# Mutating a nanobody against the antidote protein HigA

The target was the addiction module antidote protein HigA.

Target sequence: MSKRTEPIHPGEHLAEFLEEYGISQYRLAKDISVSARRINEIVRGQRAVTADTALRLGCYFDMSAQFWMNLQASYDLARAMQTPGWKRKSIRRRRDAGSPGDGPRSVVMT

Starting nanobody (VHH), numbered sequentially along the chain: EVQLVESGGGVVQPGGSLRLSCAASGFTVGKSTVYWYRQAAGIERELIARIVGKDDTEYVDSVKGRFTISRDNSENTMYLQMNSLRAEDTGLYYCAKLDKNPQAFVSTLIWGQGTLVTVSS

Predicted starting complex, target first:
């Protein structure tokens, strides 16, 4: 049984804005001058919100572009922490790096 | 102001069915991204189903084919139909909605209080 909380892609927020305002993905893409594929992939969680897209969405929805960038950064971090093997990388803590010849140590999750 | 109130939990035998309801106030269910989560004792809450956008439903593998998420916009209520229940489905079931806080650094959810489902013979 899975024990992880699935991270929320910024596209889930975008889908809610679209539904709330009654705006199609096609209309949004047209109105902010991007491809419909970009919008579809973001809504489906397959494409990151870039700074360019965040600025366009911020302008369109009259909100901070920083909102979109914060959500993307949090999503990226959460996904990376759930990726198998990230904890197994050879990462030394700064305080332990002064002992050459020691093997890699596990990174403690906070 | 935003509130979610779950109901419909109870005790049921394996193989049985339950329908959970989530009455919403302070927002429109039909225009929101909405979720069902569950939490077994000693385990983190897990997403089990969601509706994204207009009608894009998604389920975790452990409930596919057995659970159905839906909503009734005229009653501002979301539902989880649970069929073919198993002992491992026992837990607290929460409905949730996406929090649109414009000052958010992370995506957060607004939660209901939970309704208990117990599957035992």
């Amino acid at each position: 049984m899975s024990k992880r909380t699935e991270p929320i892609h910024p596209g889930e927020h975008l889908a809610e804005f679209l539904e709330e305002y009654g705006i199609s993905q096609y209309r949004l893409a047209k109105d902010i001058s991007v491809s419909a594929r970009r919008i579809n992939e973001i809504v489906r969680g397959q494409r990151a919100v870039t700074a360019d897209t965040a600025l366009r969405l911020g302008c369109y929805f009259d909100m901070s572009a920083q909102f979109w960038m914060n959500l993307q950064a949090s999503y990226d971090l959460a996904r990376a922490m759930q990726t198998p093997g990230w904890k197994r990388k050879s990462i030394r803590r700064r305080r332990d790096a002064g002992s050459p010849g020691d093997g890699p140590r596990s990174v403690v999750m906070t | 102001e935003v509130q979610l109130v779950e109901s419909g939990g109870g005790v049921v035998q394996p193989g049985g069915s339950l329908r959970l309801s989530c009455a919403a106030s302070g927002f429109t269910v039909g225009k929101s991204t909405v979720y069902w989560y569950r939490q077994a004792a000693g385990i983190e809450r897990e997403l089990i189903a969601r509706i994204v956008g207009k009608d894009d439903t998604e389920y975790v593998d452990s409930v596919k084919g057995r659970f159905t998420i839906s909503r009734d916009n005229s009653e501002n209520t979301m539902y989880l139909q649970m069929n073919s229940l198993r002992a491992e489905d026992t837990g607290l079931y929460y409905c949730a909605k996406l929090d649109k806080n414009p000052q958010a650094f992370v995506s957060t959810l607004i939660w209901g209080q939970g309704t208990l489902v117990t599957v035992s013979s």

Every structure and every effect on binding described here was predicted by computer, not measured.

## The CDR loops

The first candidate, K54V+D99F+L109D, came out behind the starting nanobody in the prediction. It traded charges for hydrophobic side chains at position 54 in CDR2 and 99 in CDR3, and did the reverse at 109, also in CDR3. Neither design could be placed reliably on HigA, so no contact explained the difference. The start remained the current lead.

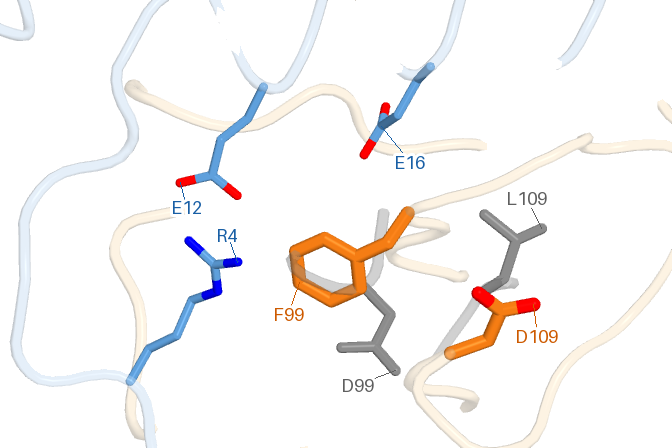
Binder mutations D99F and L109D, with the old binder laid onto the new pose, old side chains gray, new ones orange and target R4, E12 and E16 blue. In every panel, a dashed line is a polar contact in that particular model; a bond that most other predictions lack is treated as absent in the text.

G53F+L98V+L109I was expected to hurt. It put a bulky ring in place of a flexible CDR2 glycine and exchanged two CDR3 leucines for beta-branched residues. The binding mode stayed uncertain, and the mutations were dropped.

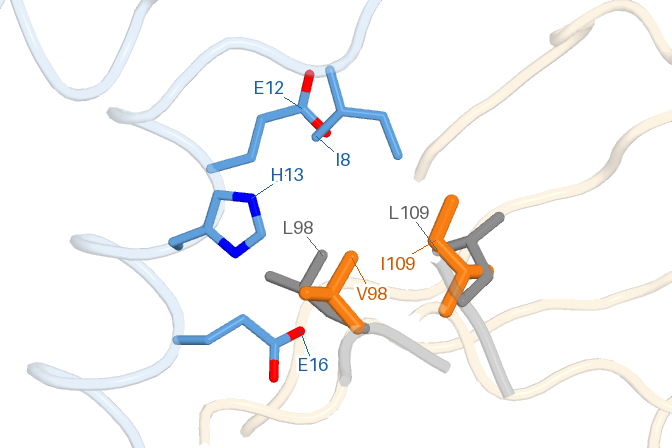
Binder mutations L98V and L109I with target I8, E12, H13 and E16.

S32K+L98R+F105S also fell behind the start in the prediction. It added positive charge to CDR1 and CDR3 and removed a CDR3 aromatic ring. Such charge can complement an acidic surface, but no dependable pose emerged here.

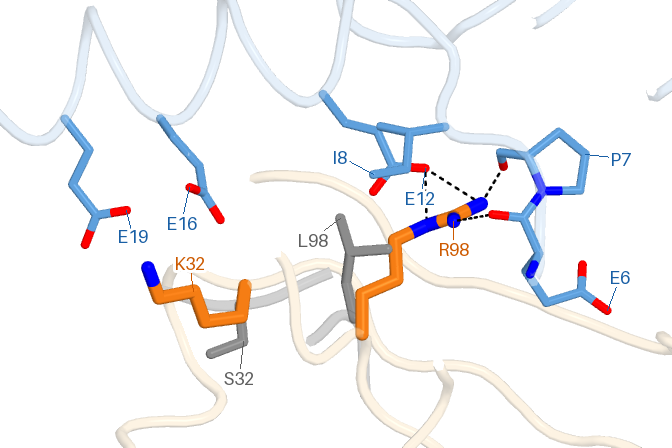
Binder mutations L98R and S32K with target E6, P7, I8, E12, E16 and E19, the old binder overlaid on the new pose.

With R50Q+P102L+V106P, predicted binding suffered. CDR2 lost a positive charge, and a backbone-restricting proline effectively moved along CDR3. The complex remained too uncertain to say which change mattered.

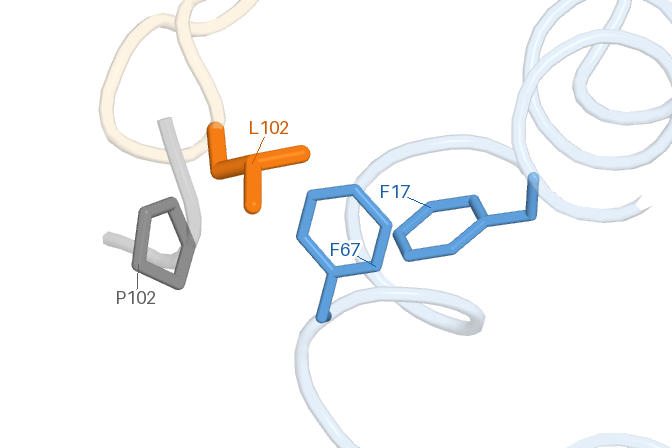
Binder mutation P102L with target F17 and F67.

G30Y+F105R+V106L was likewise expected to hurt. CDR1 gained an aromatic ring, while CDR3 exchanged one for a charge and lengthened its neighbor. Again there was no trustworthy interface to interpret.

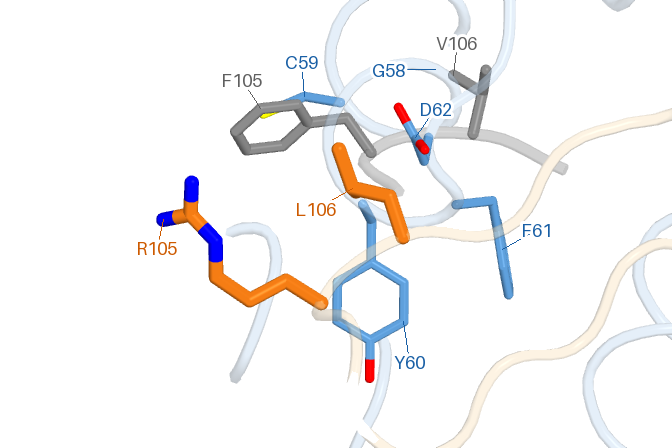
Binder mutations V106L and F105R with target G58 through D62, the old binder overlaid on the new pose.

For S32D+Y35G+P102H, the prediction left the start ahead. The candidate added an acid and removed a ring in CDR1, and replaced the CDR3 proline with histidine. Its placement on HigA was unresolved, and the starting sequence stayed the current lead.

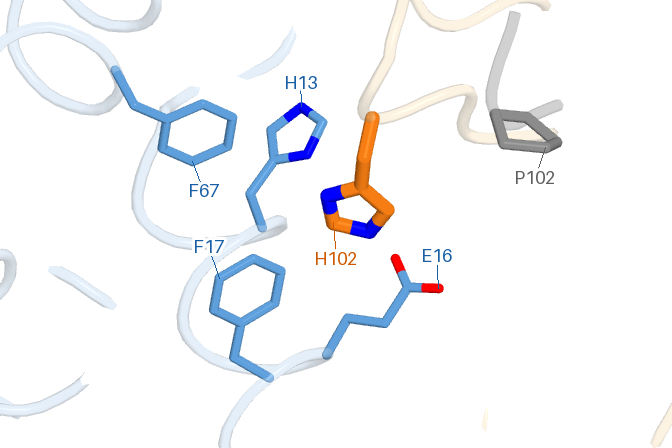
Binder mutation P102H with target H13, E16, F17 and F67, the old binder overlaid on the new pose.

## CDR2 and the surface around target R44

D56I, a single mutation in CDR2, came out ahead in the prediction. The nanobody now took a well-defined pose, with I56 resting against target R44. An aspartate might seem the natural partner for arginine, but arginine also has a hydrocarbon stem and a flat face that nonpolar groups can cover. Isoleucine may have used that surface while avoiding the cost of stripping water from a carboxylate. This candidate became the current lead.

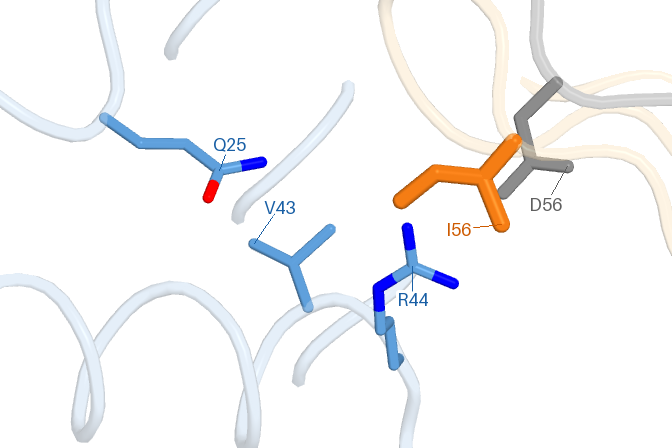
Binder mutation D56I with target Q25, V43 and R44.

Adding V52I+E58K+K100R was expected to help further. In CDR2, I52 lay against target E12, as the valine had. Binder E58 had only grazed target R44, whereas K58 donated a hydrogen bond to its backbone, something a charged glutamate side chain cannot do. In CDR3, R100 kept the lysine's salt bridge to target E20 and now leaned on target F17, a pairing that suits the planar guanidinium group.

Binder L47 lost its packing against target E6, as did binder L98 against target E12, but the gains apparently outweighed this. The comparison did not separate the three mutations, and all were carried forward.

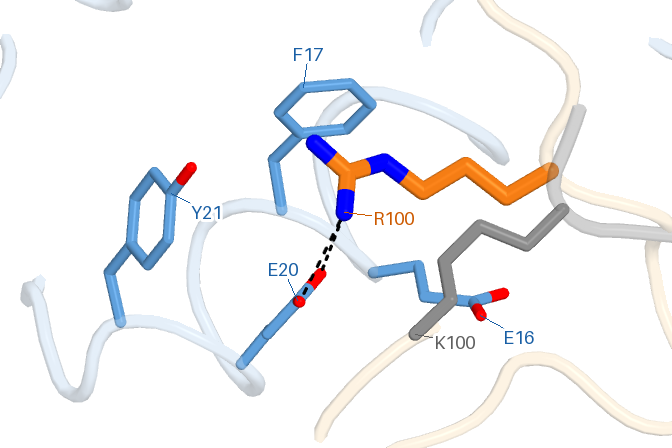
Binder mutation K100R with target E16, F17, E20 and Y21.

## CDR1, its neighbors and the target's acidic helix

S32M+T33K+I56D came out far behind the current lead in the prediction. In CDR1, S32 had only brushed target E16, but T33 had hydrogen-bonded to the backbone of target E12 and, through its own backbone, to target E16. The candidate had no reliable pose. A long lysine may not have fitted where threonine sat so close to the helix, however attractive the nearby acids. The loss of I56 from target R44 was an equally plausible cause.

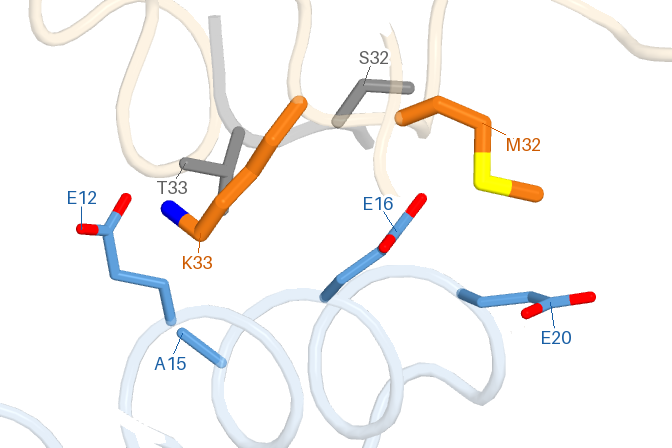
Binder mutations T33K and S32M with target E12, A15, E16 and E20.

Y35A alone was expected to hurt badly. The CDR1 tyrosine had hydrogen-bonded to target E12, and alanine made no lasting contact with HigA. The effects spread: binder T33 lost its backbone hydrogen bond to target E16, and binder R50 its salt bridge to target E6.

A new hydrogen bond from binder S32 to target E16 did not compensate, nor did packing of binder T33 and L47 against target E12 and E6, respectively. The tyrosine probably both supplied a polar contact and held its neighbors in register.

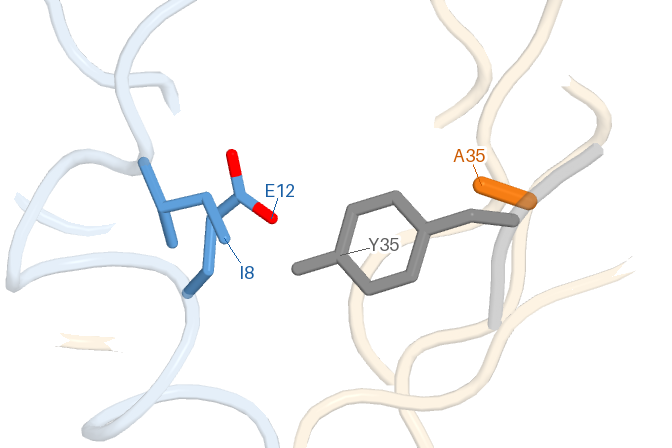
Binder mutation Y35A with target I8 and E12.

K31R+V106T+S107A finished behind in the prediction. In CDR1, K31 had skimmed target E16, E19 and E20, while R31 settled against E19. In CDR3, T106 met target S74 as valine had, and A107 stayed against target I8 but lacked the serine's hydrogen bond to target H13. Binder L98 also regained contact with target E12. The missing hydroxyl at 107 was one possible cost, though it was not tested alone. None of these mutations was kept from this candidate.

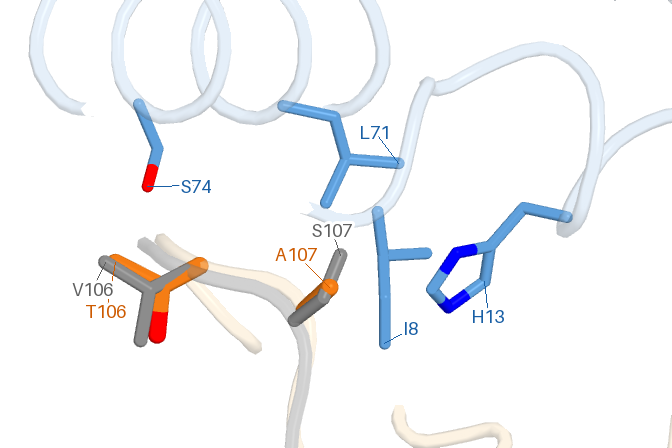
Binder mutations S107A and V106T with target I8, H13, L71 and S74.

S32A+I52L+I56D was expected to hurt a great deal. A32 remained at the fringe of target E16, and L52 reached target A15 as well as E12. D56 replaced the isoleucine's packing with a salt bridge to target R44. Meanwhile, binder K58 left the backbone of R44 for a salt bridge with target E6, and binder T33 lost its backbone hydrogen bond to target E16.

New salt bridges were therefore no guarantee of stronger predicted binding. Exposed ion pairs compete with water, and these may have been worth less than the packing and hydrogen bonds they displaced.

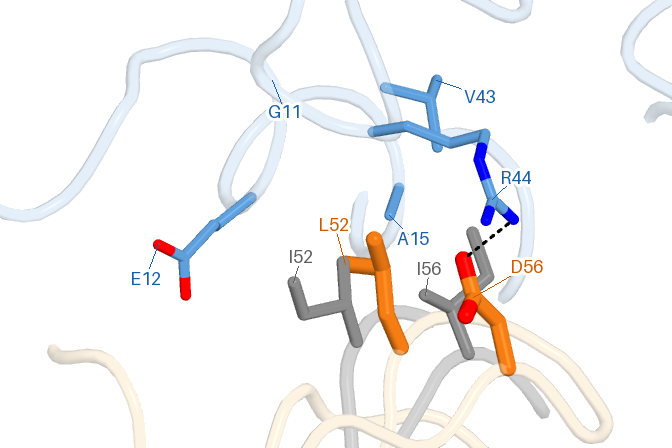
Binder mutations I52L and I56D with target G11, E12, A15, V43 and R44.

## CDR3 and the surface around target F17 and F67

D99Y+P102F+S107A, all in CDR3, came out ahead in the prediction. P102 had hardly reached target F67, but F102 nestled against target F17, M63 and F67, a nonpolar cluster well suited to an aromatic ring. Binder R100 also gained packing and a hydrogen bond with target H13, plus a salt bridge to target E16.

The other changes offered little direct contact. D99 had been marginally near target H13, and Y99 had no consistent partner. A107 gave up the serine's packing with target I8 and hydrogen bond to target H13, keeping only glancing contact with target H13 and L71. F102 seemed the likeliest contributor, although no variant isolated it. All three mutations entered the current lead.

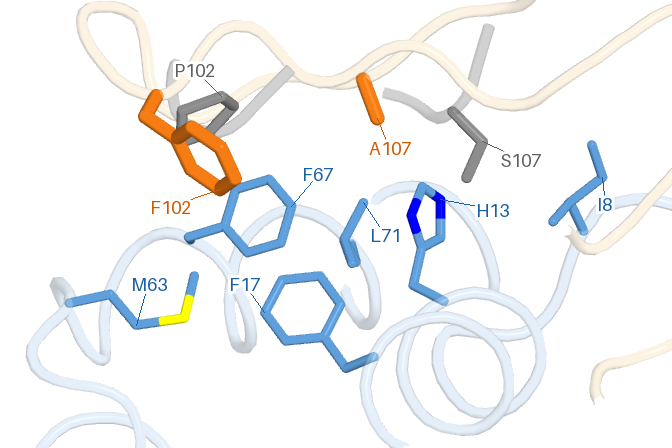
Binder mutations S107A and P102F with target I8, H13, F17, M63, F67 and L71.

G30R+I56D+R100K landed far behind in the prediction. G30 in CDR1 had made no stable contact, but I56 had covered target R44. R100 had lain against target H13, F17 and F67, hydrogen-bonded to H13 and formed salt bridges with target E16 and E20. Lysine keeps the charge without the broad, flat head that can serve rings and acids together. That may have contributed, but the pose became uncertain and the accompanying mutations prevented a clean assignment.

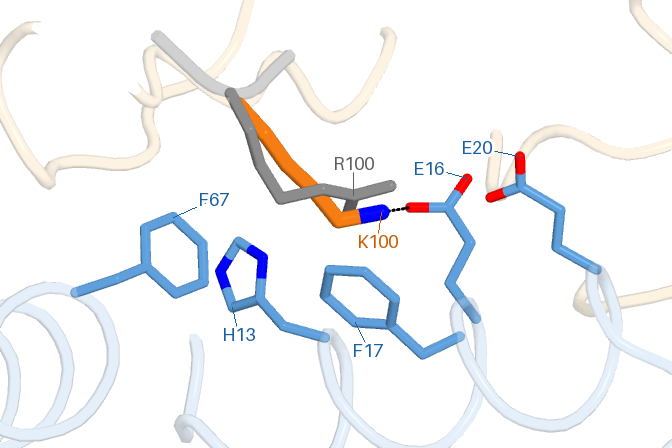
Binder mutation R100K with target H13, E16, F17, E20 and F67.

## CDR1 and CDR2 along target E12 to E19

On its own, T33H was expected to hurt severely. Threonine had tied CDR1 to the backbone of target E12 and to target E16, and with histidine the nanobody could no longer be placed with confidence. Histidine can form hydrogen bonds too, so polarity alone seemed insufficient. Together with the earlier lysine variant, this suggested a tight site that needed a short side chain with a well-placed hydroxyl.

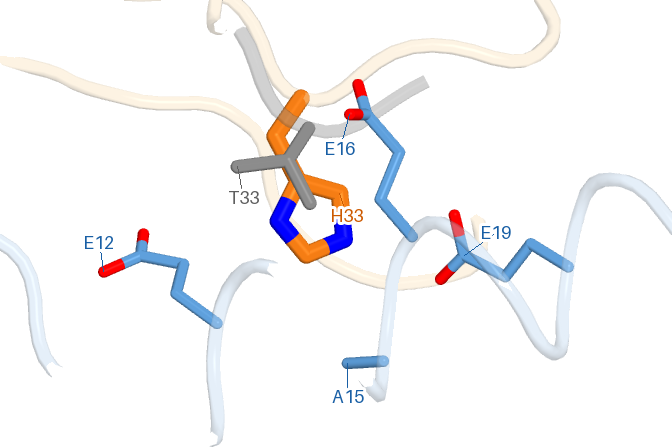
Binder mutation T33H with target E12, A15, E16 and E19.

I52P+K54E+I56V trailed the current lead by a wide margin in the prediction. The original CDR2 residues had rested against target E12, E19 and R44, respectively, and no credible pose survived their replacement. Proline could have distorted the backbone, glutamate could have been repelled by target E19, and valine offered less surface than isoleucine. Any or all might have been responsible.

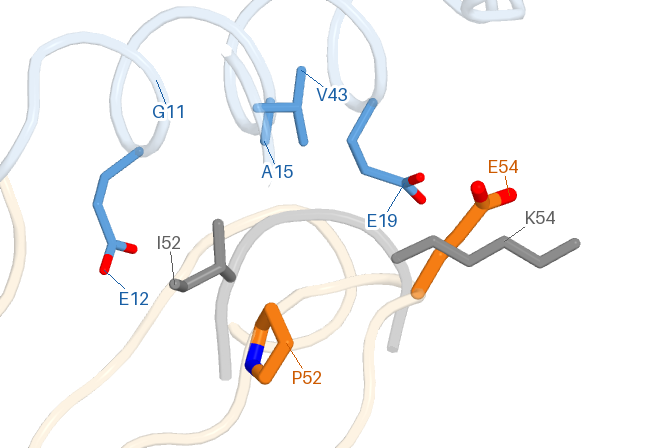
Binder mutations K54E and I52P with target G11, E12, A15, E19 and V43.

## The flanks near target N70 and R44

I52L+A104Y+F105Y was expected to hurt substantially. Locally, CDR3 looked intact. Y104 just reached target N70, where alanine had lacked a steady partner. Y105 retained the phenylalanine's packing with target S64 and Q66 and its backbone hydrogen bond to target N70, and added contact with target F67.

In CDR2, however, L52 sat against target A15 instead of E12. Binder T33 lost its hydrogen bond to the E12 backbone, and binder R50 its salt bridge to target E6. Framework residue L47 exchanged its backbone hydrogen bond to target T5 for packing against E6. Either the differently branched leucine or the bulkier CDR3 may have shifted the whole nanobody.

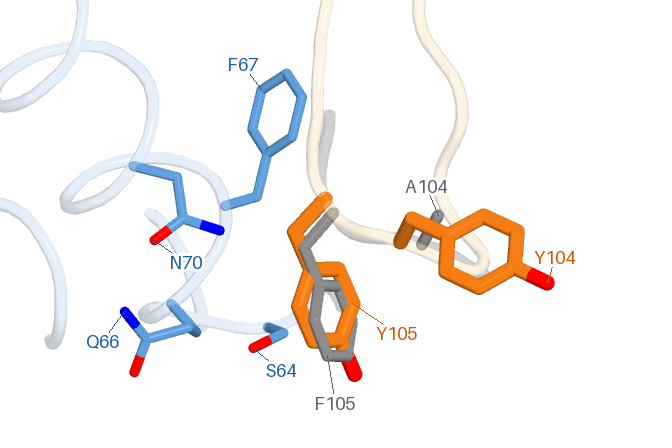
Binder mutations F105Y and A104Y with target S64, Q66, F67 and N70.

K58E, which restored the starting residue at this CDR2 position, came out behind in the prediction. The hydrogen bond to the backbone of target R44 gave way to a faint contact, and binder L47 lost its backbone hydrogen bond to target T5. This single reversal showed that the prediction preferred lysine here, plausibly because it can donate to a backbone carbonyl. K58 was retained.

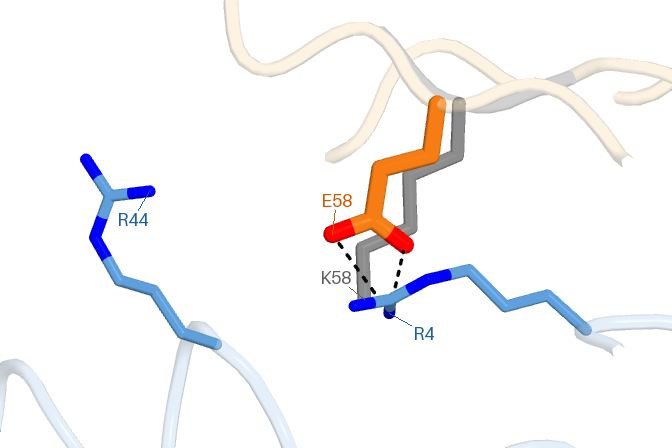
Binder mutation K58E with target R4 and R44.

## The whole interface

The best design overall carried V52I+D56I+E58K+D99Y+K100R+P102F+S107A. It came out far ahead of the start in the prediction, with a confidently modelled interface.

Final sequence: EVQLVESGGGVVQPGGSLRLSCAASGFTVGKSTVYWYRQAAGIERELIARIIGKDITKYVDSVKGRFTISRDNSENTMYLQMNSLRAEDTGLYYCAKLYRNFQAFVATLIWGQGTLVTVSS

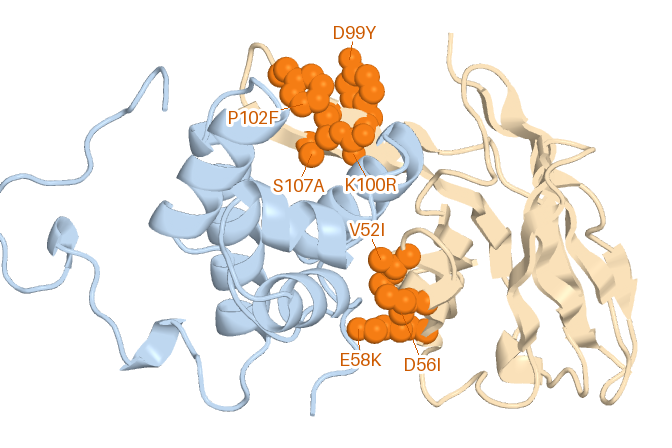
The final complex, with HigA pale blue, the nanobody pale orange and side chains that differ from the start shown as orange spheres.

Along HigA's acidic helix, the predictions favored precise hydrogen bonding backed by positive charge. The clearest preferences, each supported by a single mutation, were for the compact hydroxyl side chain of binder T33 and the longer aromatic reach of binder Y35, both directed at target E12. Around them, binder R50 paired with target E6 and E12, binder K97 with target E16, and binder R100 with target E16 and E20 while also covering nearby rings.

At target R44, single mutations supported a nonpolar isoleucine at binder position 56 and a hydrogen-bond-donating lysine at 58. In CDR3, the favored design placed an aromatic F102 against target F17, M63 and F67, with binder F105 against target S64 and Q66 and binder L98 and L109 against target I8. The evidence for these CDR3 residues, and for isoleucine at binder position 52, was less direct because they only ever changed in combination.

The predictions argued against bulk at binder position 33, truncation at 35 and acids at 56 or 58. They also disfavored candidates that gained a salt bridge or extra packing while giving up the hydrogen bonds between CDR1 and the target helix.